# Changing a nanobody against YeeF, substitution by substitution

Target, YeeF from Bacillota: MTEGGGVIKGREYSQHAMERMAPNTPQVRAELSRRAEKTAEQLGYKQGTQKYYEFCKKYVDPRNIPPSVIEDAIASTKPVAGKIVGTFVHETADVKVIVNANGKIVTVIPK

Starting nanobody, numbered straight along the chain: QVQLQESGGGLVQPGGSLRLSCAASGTISDILFMGWYRQAPGKERELVASIDDDGSTNYAESVEGRFTISRDNVKNTLYLQMNSLKPEDTAMYYCRDVFSESWGQGTQVTVSS

Co-folded model of the target and the binder:
């Protein structure tokens, strides 16, 4: 599992997107927990608070999503504006894929 | 490598407002987690506000309700809106990717009668 994101078949994927694509195993969950806790602390969240818990829960979420499912979602749908200005959403029955204006995969959400 | 440059500081009276800007040289949306920090004379740097990739924010208790962090990916800029300023907010302010190892020059905010 790649720290810092990666490139798959010429498309950039964020670290967060790749973490969610990863298989749901104890080893992957342990590593994602370490990463999420480090990030939460850097963002100023305090251990034992609801904000800390919610942040970690959001980012320890491996869903075993193959790259082919993500590429299919992008190729087969027209994007709609995302929650964050400058992002766009491709949604199928299987997945929601969020990209930035440069086409980088920011996150993926299985349905 | 996205580089960030702070601006917008100045001298303001107590109760006043300032908006700090953090201009990105590259694509700001490639930086998932950003923050504003400050360092007052004789004190250590502290995180003032942070924003994550989905827009969720976190604030130091001393500024909650008065300061607002926001990011505009179209304008390629991170902002800190500072309202109801107090003398205790006097500091050099820095914007940064929360995982960066380096600091910029910052922008000075001085709150004085």
């Amino acid at each position: 599992m790649t720290e810092g994101g990666g490139v798959i078949k010429g498309r950039e994927y964020s670290q967060h997107a790749m973490e969610r694509m990863a298989p749901n195993t104890p080893q992957v969950r342990a590593e994602l927990s370490r990463r999420a806790e480090k990030t939460a602390e850097q963002l100023g969240y305090k251990q034992g608070t609801q904000k800390y818990y919610e942040f970690c829960k959001k980012y320890v979420d491996p869903r075993n999503i193959p790259p082919s499912v993500i590429e299919d979602a992008i190729a087969s749908t027209k994007p709609v504006a995302g929650k964050i200005v400058g992002t766009f959403v491709h949604e199928t029955a299987d997945v929601k894929v969020i990209v930035n204006a440069n086409g980088k995969i920011v996150t993926v959400i299985p349905k | 490598q996205v580089q960030l440059q702070e601006s917008g500081g100045g001298l303001v009276q107590p109760g006043g407002s300032l908006r700090l800007s953090c201009a990105a040289s590259g694509t700001i949306s490639d930086i998932l987690f950003m923050g504003w920090y400050r360092q007052a004379p004789g004190k250590e740097r502290e995180l003032v506000a942070s924003i994550d990739d989905d827009g969720s924010t976190n604030y130091a208790e001393s500024v909650e309700g008065r300061f607002t962090i926001s990011r505009d990916n179209v304008k390629n800029t991170l902002y800190l809106q500072m309202n109801s300023l107090k003398p205790e907010d006097t500091a050099m302010y820095y914007c940064r990717d929360v995982f960066s190892e380096s600091w910029g020059q910052g922008t000075q905010v001085t709150v004085s009668s």

Everything said here about structure and binding, outcomes included, comes from computer prediction and not from measurement.

## Ser56Asp + Asn58Lys

Ser56 and Asn58 sit in CDR2, the second of the nanobody's three variable loops. The starting design is the first parent, and its model settles on no trustworthy placement against YeeF, so neither residue has a known partner. Would Ser56Asp + Asn58Lys be a step backward for this binder?

No, the prediction is more like standing still. The new design has no reliable placement either, so no contact explains the result. One substitution adds a negative charge and the other a positive one, which leaves the loop's net charge unchanged. The parent stays.

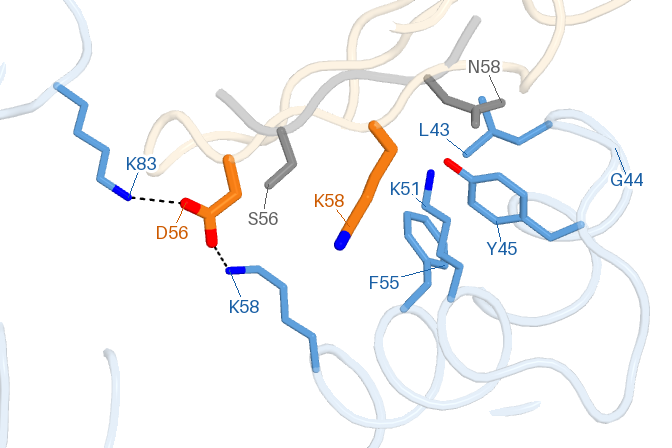
Close-up of Ser56Asp and Asn58Lys, with the old side chains in gray, the new ones in orange and target residues, including Tyr45, Lys51, Lys58 and Lys83, in blue. Dashes in these pictures mark polar contacts in a single prediction; the discussion ignores those that don't recur across predictions.

## Ser29Thr

Ser29 lies in CDR1, the first variable loop, and its partner on the target is also unknown. If we swap in the Ser29Thr variant, does the binder hold onto the target any differently?

Not really; it is predicted to bind about the same. The pose remains unsettled, so contacts cannot tell us why. Threonine keeps serine's hydroxyl and adds only a methyl group, and so small a change may simply have a small effect. The parent is unchanged.

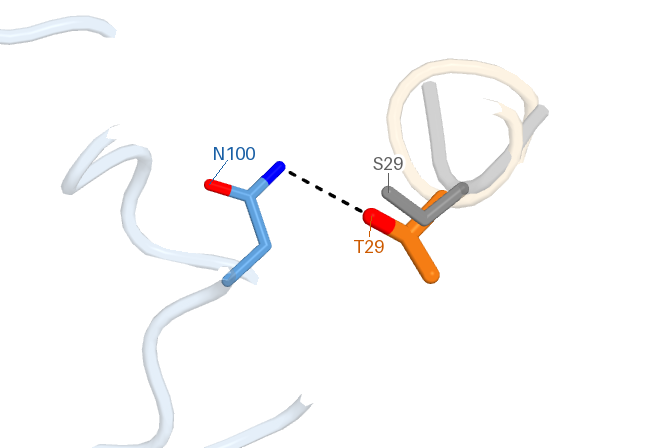
Close-up of Ser29Thr, with the target's Asn100 drawn.

## Ser29Ala + Ser50Ile + Ile51Phe + Ser56Asn

This design changes Ser29 in CDR1 and three CDR2 residues, Ser50, Ile51 and Ser56. None has a dependable target contact in the parent. Is Ser29Ala + Ser50Ile + Ile51Phe + Ser56Asn a gain-of-affinity substitution set?

No, it is predicted to reduce affinity. The model still finds no trustworthy pose, so the loss cannot be traced to a contact. Two of the new side chains, Ile50 and Phe51, are larger and greasy, and they may disturb the loop's shape, but with four changes at once none can be singled out. The parent stands.

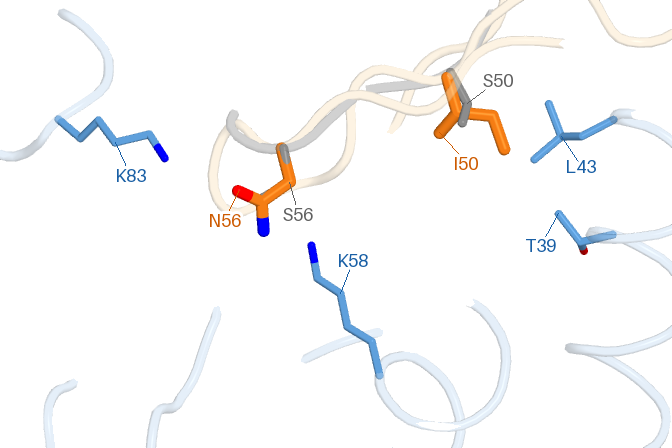
Close-up of Ser50Ile and Ser56Asn, with the old binder laid onto the new pose and the target's Thr39, Leu43, Lys58 and Lys83 drawn.

## Asp52Phe + Asn58His

Asp52 and Asn58 are both in CDR2, still without a known partner. Phenylalanine replaces an acid with an uncharged aromatic ring, and histidine replaces a polar amide with a polar ring. Which better describes the Asp52Phe + Asn58His variant: a stronger binder than the parent, or a weaker one?

A weaker one, by prediction. No dependable pose emerges to show the reason. Losing the negative charge at 52 is one possible cause, though the pair cannot separate it from the change at 58. The parent is kept.

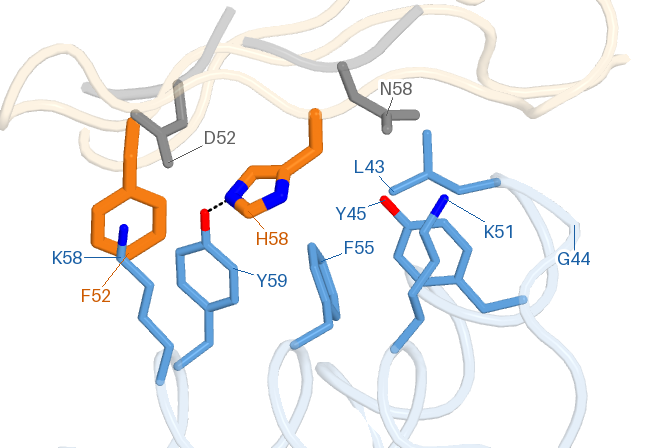
Close-up of Asp52Phe and Asn58His, with target residues including Tyr45, Lys51, Lys58 and Tyr59 drawn.

## Val98Leu

Val98 belongs to CDR3, the third variable loop. Its contacts in the parent are unknown, and leucine is a slightly larger side chain of the same greasy kind. Would ordering Val98Leu give me a better binder than I have now?

No, a worse binder is expected. This is a single substitution, so the predicted loss belongs to it alone. The extra bulk may be unwelcome, but without a settled pose the contacts cannot confirm that. The parent remains in place.

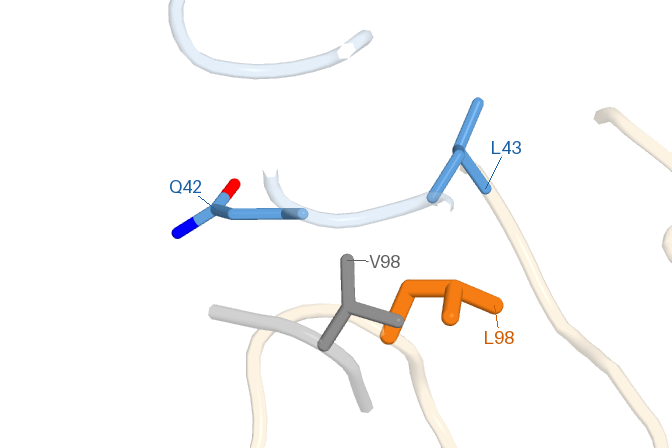
Close-up of Val98Leu, with the target's Gln42 and Leu43 drawn.

## Phe33Leu + Ser50Arg

Phe33 is in CDR1 and Ser50 in CDR2, and neither has an established partner. The first substitution trades an aromatic ring for a smaller greasy side chain; the second trades a small polar residue for a long, positively charged one. If you tried Phe33Leu + Ser50Arg in the binder, what outcome for binding would you anticipate?

The prediction is a decline. Once more the model gives no dependable placement. Arginine's added size and charge could be a burden at 50, but the pair does not show which change matters. The parent carries on.

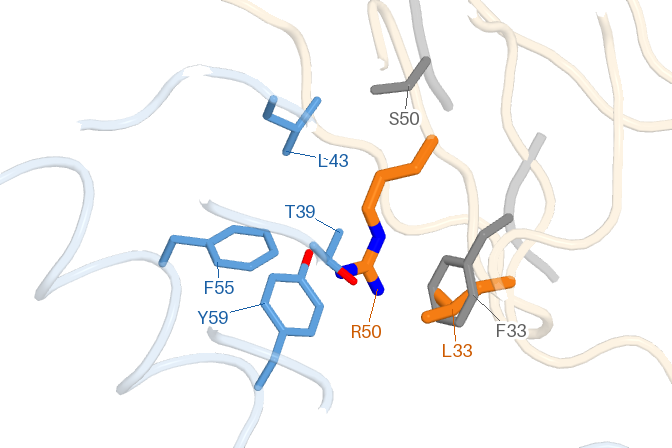
Close-up of Phe33Leu and Ser50Arg, with the target's Thr39, Leu43, Phe55 and Tyr59 drawn.

## Ser56Tyr + Asn58Ser

Here CDR2 gains a large aromatic residue at 56 and a smaller polar one at 58. The parent's contacts at both places are still undefined. Would Ser56Tyr + Asn58Ser be a step backward for this binder?

Yes, binding is predicted to worsen. The new pose is no more trustworthy than the old, so the contacts leave the result unexplained, and the two changes cannot be told apart. The parent is retained.

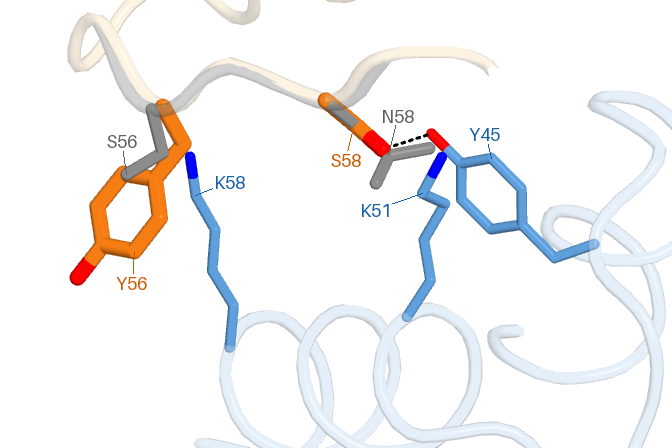
Close-up of Ser56Tyr and Asn58Ser, with the old binder laid onto the new pose and the target's Tyr45, Lys51 and Lys58 drawn.

## Ser56Pro

Ser56, with no known partner, is now changed alone. Proline's ring restricts the backbone and removes serine's hydroxyl. If we swap in the Ser56Pro variant, does the binder hold onto the target any differently?

Yes, it is predicted to lose hold. No reliable contact accounts for this, but a stiffer CDR2 is a plausible reason. The parent is still the starting design.

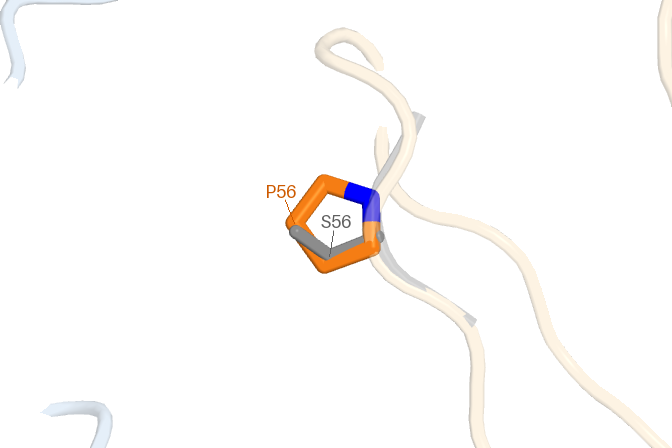
Close-up of Ser56Pro, with the old binder laid onto the new pose and no target residue close enough to be drawn.

## Arg96Lys

Arg96 is in CDR3, again without a defined partner in the parent. Lysine keeps the positive charge but ends in a smaller group. Is Arg96Lys a gain-of-affinity substitution?

Yes, affinity is predicted to improve. The model now settles into a usable pose, yet Lys96 itself makes no steady contact with YeeF. Direct contact therefore does not explain the gain. The Lys96 design becomes the new parent.

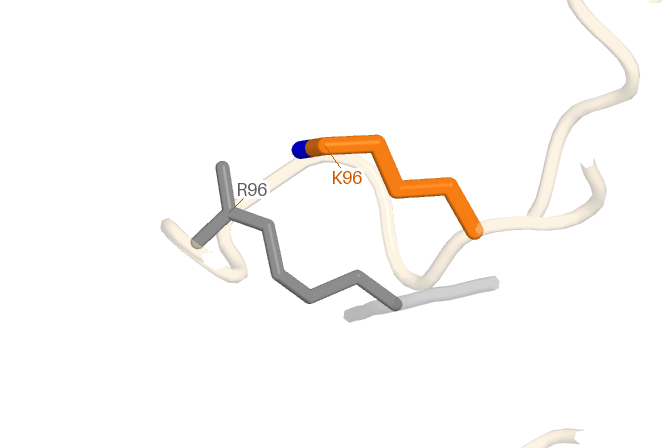
Close-up of Arg96Lys, with no target residue close enough to be drawn.

## Gly55Trp

With a pose in hand, the parent's contacts can be read. Gly55, in CDR2, lightly brushes the target's Lys83 and Ile84. Tryptophan puts the largest natural side chain where there was none. Which better describes the Gly55Trp variant: a stronger binder than the parent, or a weaker one?

A much weaker one, by prediction. The dependable pose disappears, so there are no new contacts to trust. The likely reason is size: a spot that suits glycine may have no room for a bulky ring system. The Lys96 parent stays.

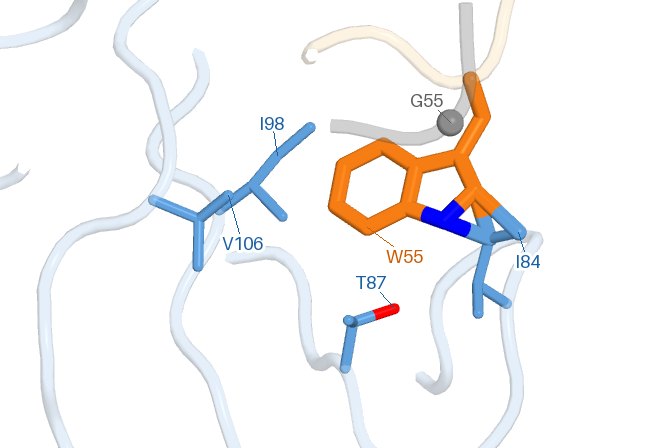
Close-up of Gly55Trp, with the target's Ile84, Thr87, Ile98 and Val106 drawn.

## Ser29Met + Asn58Arg

In the parent, Ser29 of CDR1 only grazes the target's Asn100, while Asn58 of CDR2 lies against Tyr45 and hydrogen-bonds to it. Would ordering Ser29Met + Asn58Arg give me a better binder than I have now?

No, a far worse binder is expected. The reliable pose is lost again. Arginine brings a positive charge to a region where the target has lysines, and repulsion may contribute, but methionine's share cannot be ruled out. The parent is unchanged.

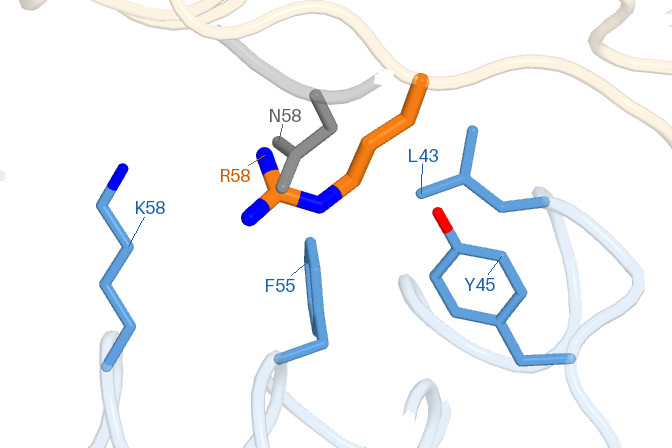
Close-up of Asn58Arg, with the target's Leu43, Tyr45, Phe55 and Lys58 drawn.

## Asp53Leu + Phe99Trp

Asp53, in CDR2, hydrogen-bonds to the target's His16 and lies against both His16 and Val106. Phe99, in CDR3, rests on Thr39. If you tried Asp53Leu + Phe99Trp in the binder, what outcome for binding would you anticipate?

The prediction is a decline. Leu53 touches Ile84 and Val106 but leaves His16. Trp99 reaches Gln15 as well as Thr39, and hydrogen-bonds to Thr39. Nearby, the binder's Asp54 gains a salt bridge with Lys58 but leaves Thr107, and Leu47 leaves Tyr45. Leucine's side chain cannot hydrogen-bond, so the lost link to His16 is a plausible cost, though the pair does not isolate it. The parent stands.

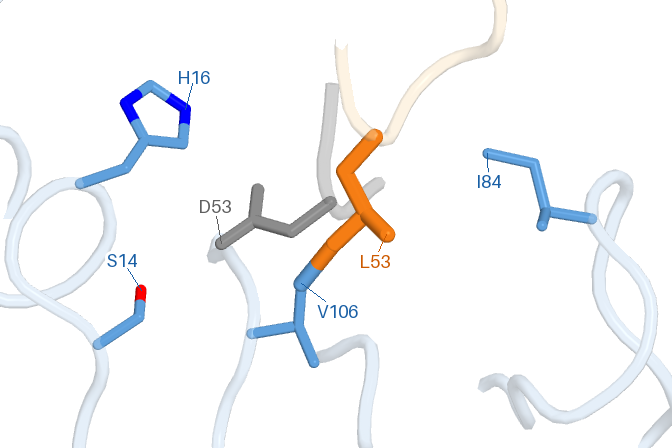
Close-up of Asp53Leu, with the target's Ser14, His16, Ile84 and Val106 drawn.

## Asp30Glu + Phe33Val + Asp97Thr + Val98Asn

In CDR1, Asp30 forms a salt bridge with the target's Lys104, and Phe33 lies against His16, Thr39, Phe55 and Tyr59. In CDR3, Asp97 has no steady contact, while Val98 touches Gln42 and Leu43. Would Asp30Glu + Phe33Val + Asp97Thr + Val98Asn be a step backward for this binder?

No, it is predicted to be a large step forward. Glu30 keeps the salt bridge and also lies along Lys104. Val33 touches Leu43 and Phe55, Thr97 grazes Leu43, and Asn98 meets Thr39 and Leu43. Elsewhere, Leu32 reaches Tyr59, Asp53 reaches Thr107, and Tyr37's hydrogen bond moves from the backbone of Gln42 to that of Leu43. Leu47 loses Leu43, and Asp54 loses Thr107. The contacts are rearranged more than multiplied, so they do not clearly explain so large a gain, and no single change earns the credit. This design is the new parent.

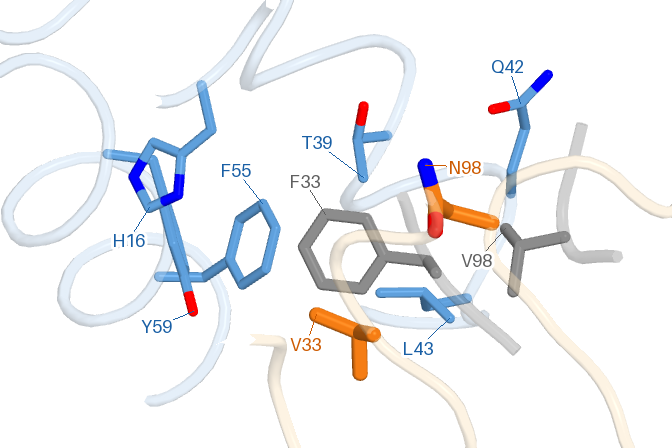
Close-up of Phe33Val and Val98Asn, with target residues including His16, Thr39, Leu43, Phe55 and Tyr59 drawn.

## Asp54Arg

Asp54, in CDR2, lies against the target's Ile109. Arginine is longer and reverses the charge. If we swap in the Asp54Arg variant, does the binder hold onto the target any differently?

Yes, it is predicted to lose hold badly, and the model no longer finds a trustworthy pose. A long, positive side chain is probably a poor match for a surface that has lysines nearby. The parent is kept.

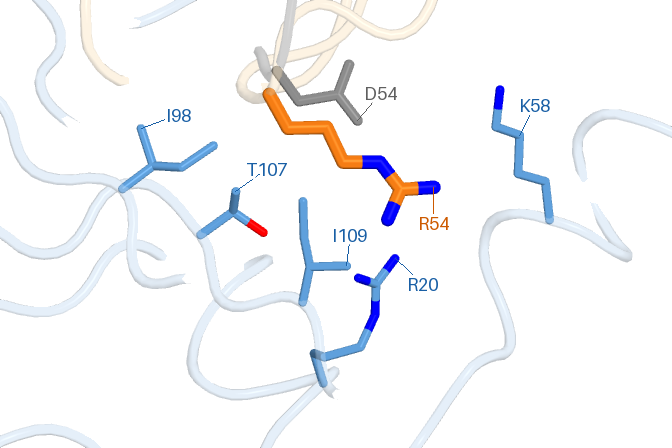
Close-up of Asp54Arg, with the target's Arg20, Lys58, Ile98, Thr107 and Ile109 drawn.

## Asp54Ser + Asn58Asp

The parent's Asp54 rests on Ile109, and Asn58 has no steady partner in this pose. Both are in CDR2. Is Asp54Ser + Asn58Asp a gain-of-affinity substitution pair?

Yes, affinity is predicted to improve. Ser54 makes only light contacts, with Lys83, Ile84, Ile98, Thr107 and Ile109. Asp58 forms a salt bridge with the target's Lys51, and the binder's Asp52 now lies against Tyr59. The attraction between Asp58 and Lys51 is a likely contributor, though the two changes were not separated. This design becomes the parent.

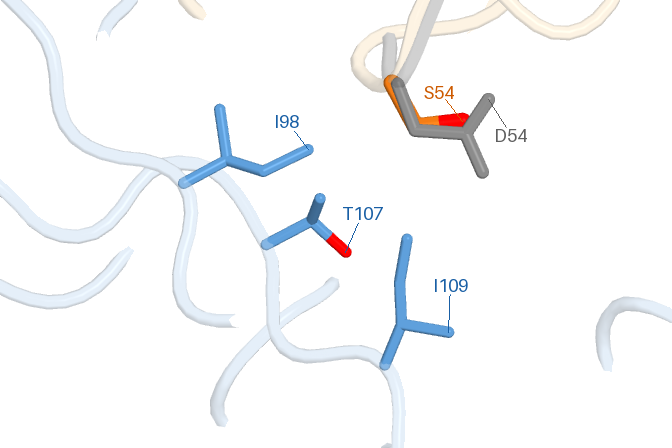
Close-up of Asp54Ser, with the target's Ile98, Thr107 and Ile109 drawn.

## Ser54Asp + Asp58Asn + Asn98Val + Glu101Asp

Three of these substitutions restore residues seen earlier. In the parent, Ser54 grazes Lys83, Ile84, Ile98, Thr107 and Ile109; Asp58 holds Lys51 by a salt bridge; Asn98 lies on Thr39; and Glu101, in CDR3, has no steady contact. Which better describes the Ser54Asp + Asp58Asn + Asn98Val + Glu101Asp variant: a stronger binder than the parent, or a weaker one?

A weaker one, by prediction. Asp54 gains a salt bridge with Lys58 and touches Ile109, Val98 meets Thr39 and Leu43, and Asp101 brushes Gln42. Asn58, however, has only a hydrogen bond to Lys51. Giving up the charge pairing there may outweigh the gains, but four changes together leave that uncertain. The parent remains.

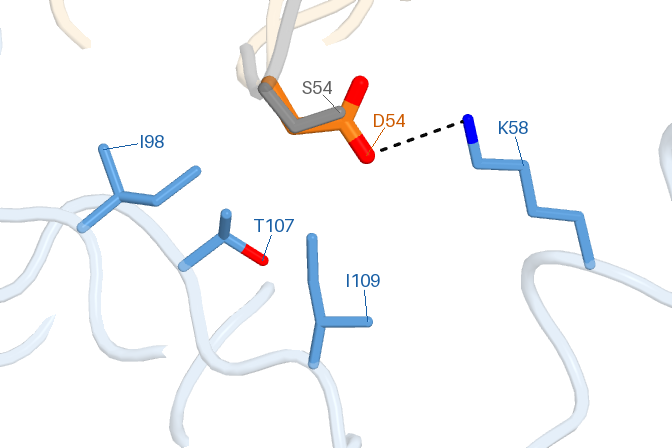
Close-up of Ser54Asp, with the target's Lys58, Ile98, Thr107 and Ile109 drawn.

## Ser29Asp + Ser56Asp

Ser29, in CDR1, grazes the target's Val106, and Ser56, in CDR2, hydrogen-bonds to Lys58. Would ordering Ser29Asp + Ser56Asp give me a better binder than I have now?

Yes, a better binder is expected. Asp29 hydrogen-bonds to Asn100, and Asp56 forms salt bridges with both Lys58 and Lys83. Glu30 also gains contact with Ser14, while Asp53 leaves Val106. An acid between two lysines is a plausible source of the gain, though Asp29 may share in it. This design is the new parent.

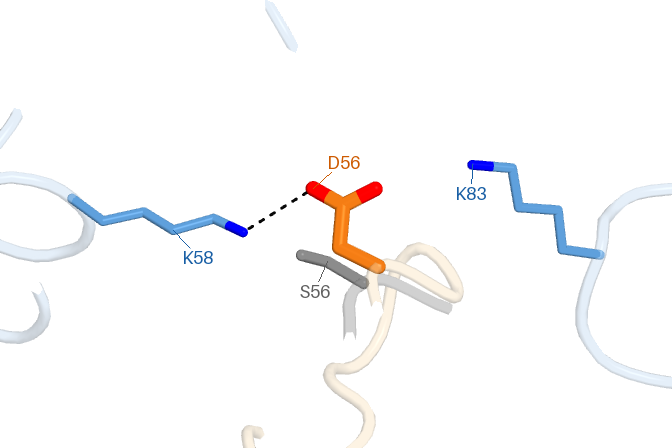
Close-up of Ser56Asp, with the target's Lys58 and Lys83 drawn.

## Asp52Glu

Asp52, in CDR2, forms a salt bridge with the target's Lys58, and it both hydrogen-bonds to Tyr59 and lies against it. Glutamate carries the same charge on a longer side chain. If you tried Asp52Glu in the binder, what outcome for binding would you anticipate?

The prediction is essentially no change. Glu52 keeps the salt bridge and lies along Lys58, but loses Tyr59. Leu32 gains Phe55, while Val33 leaves it and Leu47 leaves Tyr45. The preserved charge pairing probably helps the losses and gains balance. The parent stays as it is.

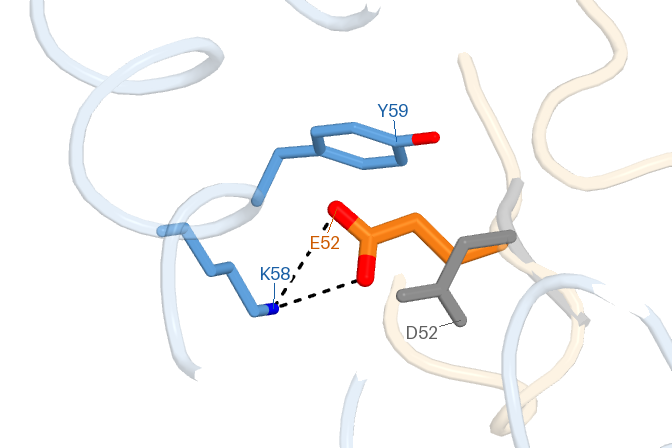
Close-up of Asp52Glu, with the target's Lys58 and Tyr59 drawn.

## The best design overall

The best design is the one that arrived with Ser29Asp + Ser56Asp, predicted to bind far better than the starting nanobody and with a confidently modelled interface: QVQLQESGGGLVQPGGSLRLSCAASGTIDEILVMGWYRQAPGKERELVASIDDSGDTDYAESVEGRFTISRDNVKNTLYLQMNSLKPEDTAMYYCKTNFSESWGQGTQVTVSS

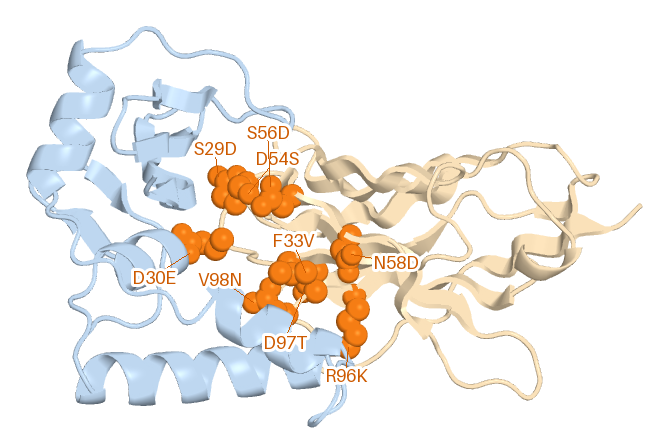
The whole final complex, with the target in pale blue, the binder in pale orange and the side chains that differ from the start shown as orange spheres.

## What does YeeF want from a binder?

Above all, the predictions favor acids facing the target's lysines. In the final model, Glu30 pairs with Lys104, Asp52 with Lys58, Asp56 with Lys58 and Lys83, and Asp58 with Lys51. At 52, aspartate and glutamate look interchangeable. At 56 and 58, aspartate appears in the predicted gains, but always alongside another change, and Ser56Asp paired with Asn58Lys brought nothing. Asp29 adds a hydrogen bond to Asn100, and Asp53 one to His16.

Between these charges, the binder needs modest greasy side chains. Leu32 and Val33 lie among His16, Leu43, Phe55 and Tyr59, and Leu47 meets Tyr45. Tyr37 hydrogen-bonds to the backbone of Leu43, as Lys96 does to that of Gln42. Lysine at 96 is favored over arginine by a substitution tested alone. At 98, asparagine beside Thr39 and Leu43 belongs to the best design, though its own effect was never isolated.

The framework contributes too. Arg71 and Asn73 lie on Ile84 and form backbone-to-backbone hydrogen bonds with Val85, while Glu44 pairs with Lys46. These positions were not varied, so the advice is simply to preserve them.

The clearest things to avoid come from single changes: tryptophan at 55, where glycine fits, and arginine at 54, where serine serves the best design. Proline at 56 and leucine at 98 also look unfavorable, although both were tried before the pose had settled. Arginine at 58 is suspect as well, but it was tested only together with Ser29Met.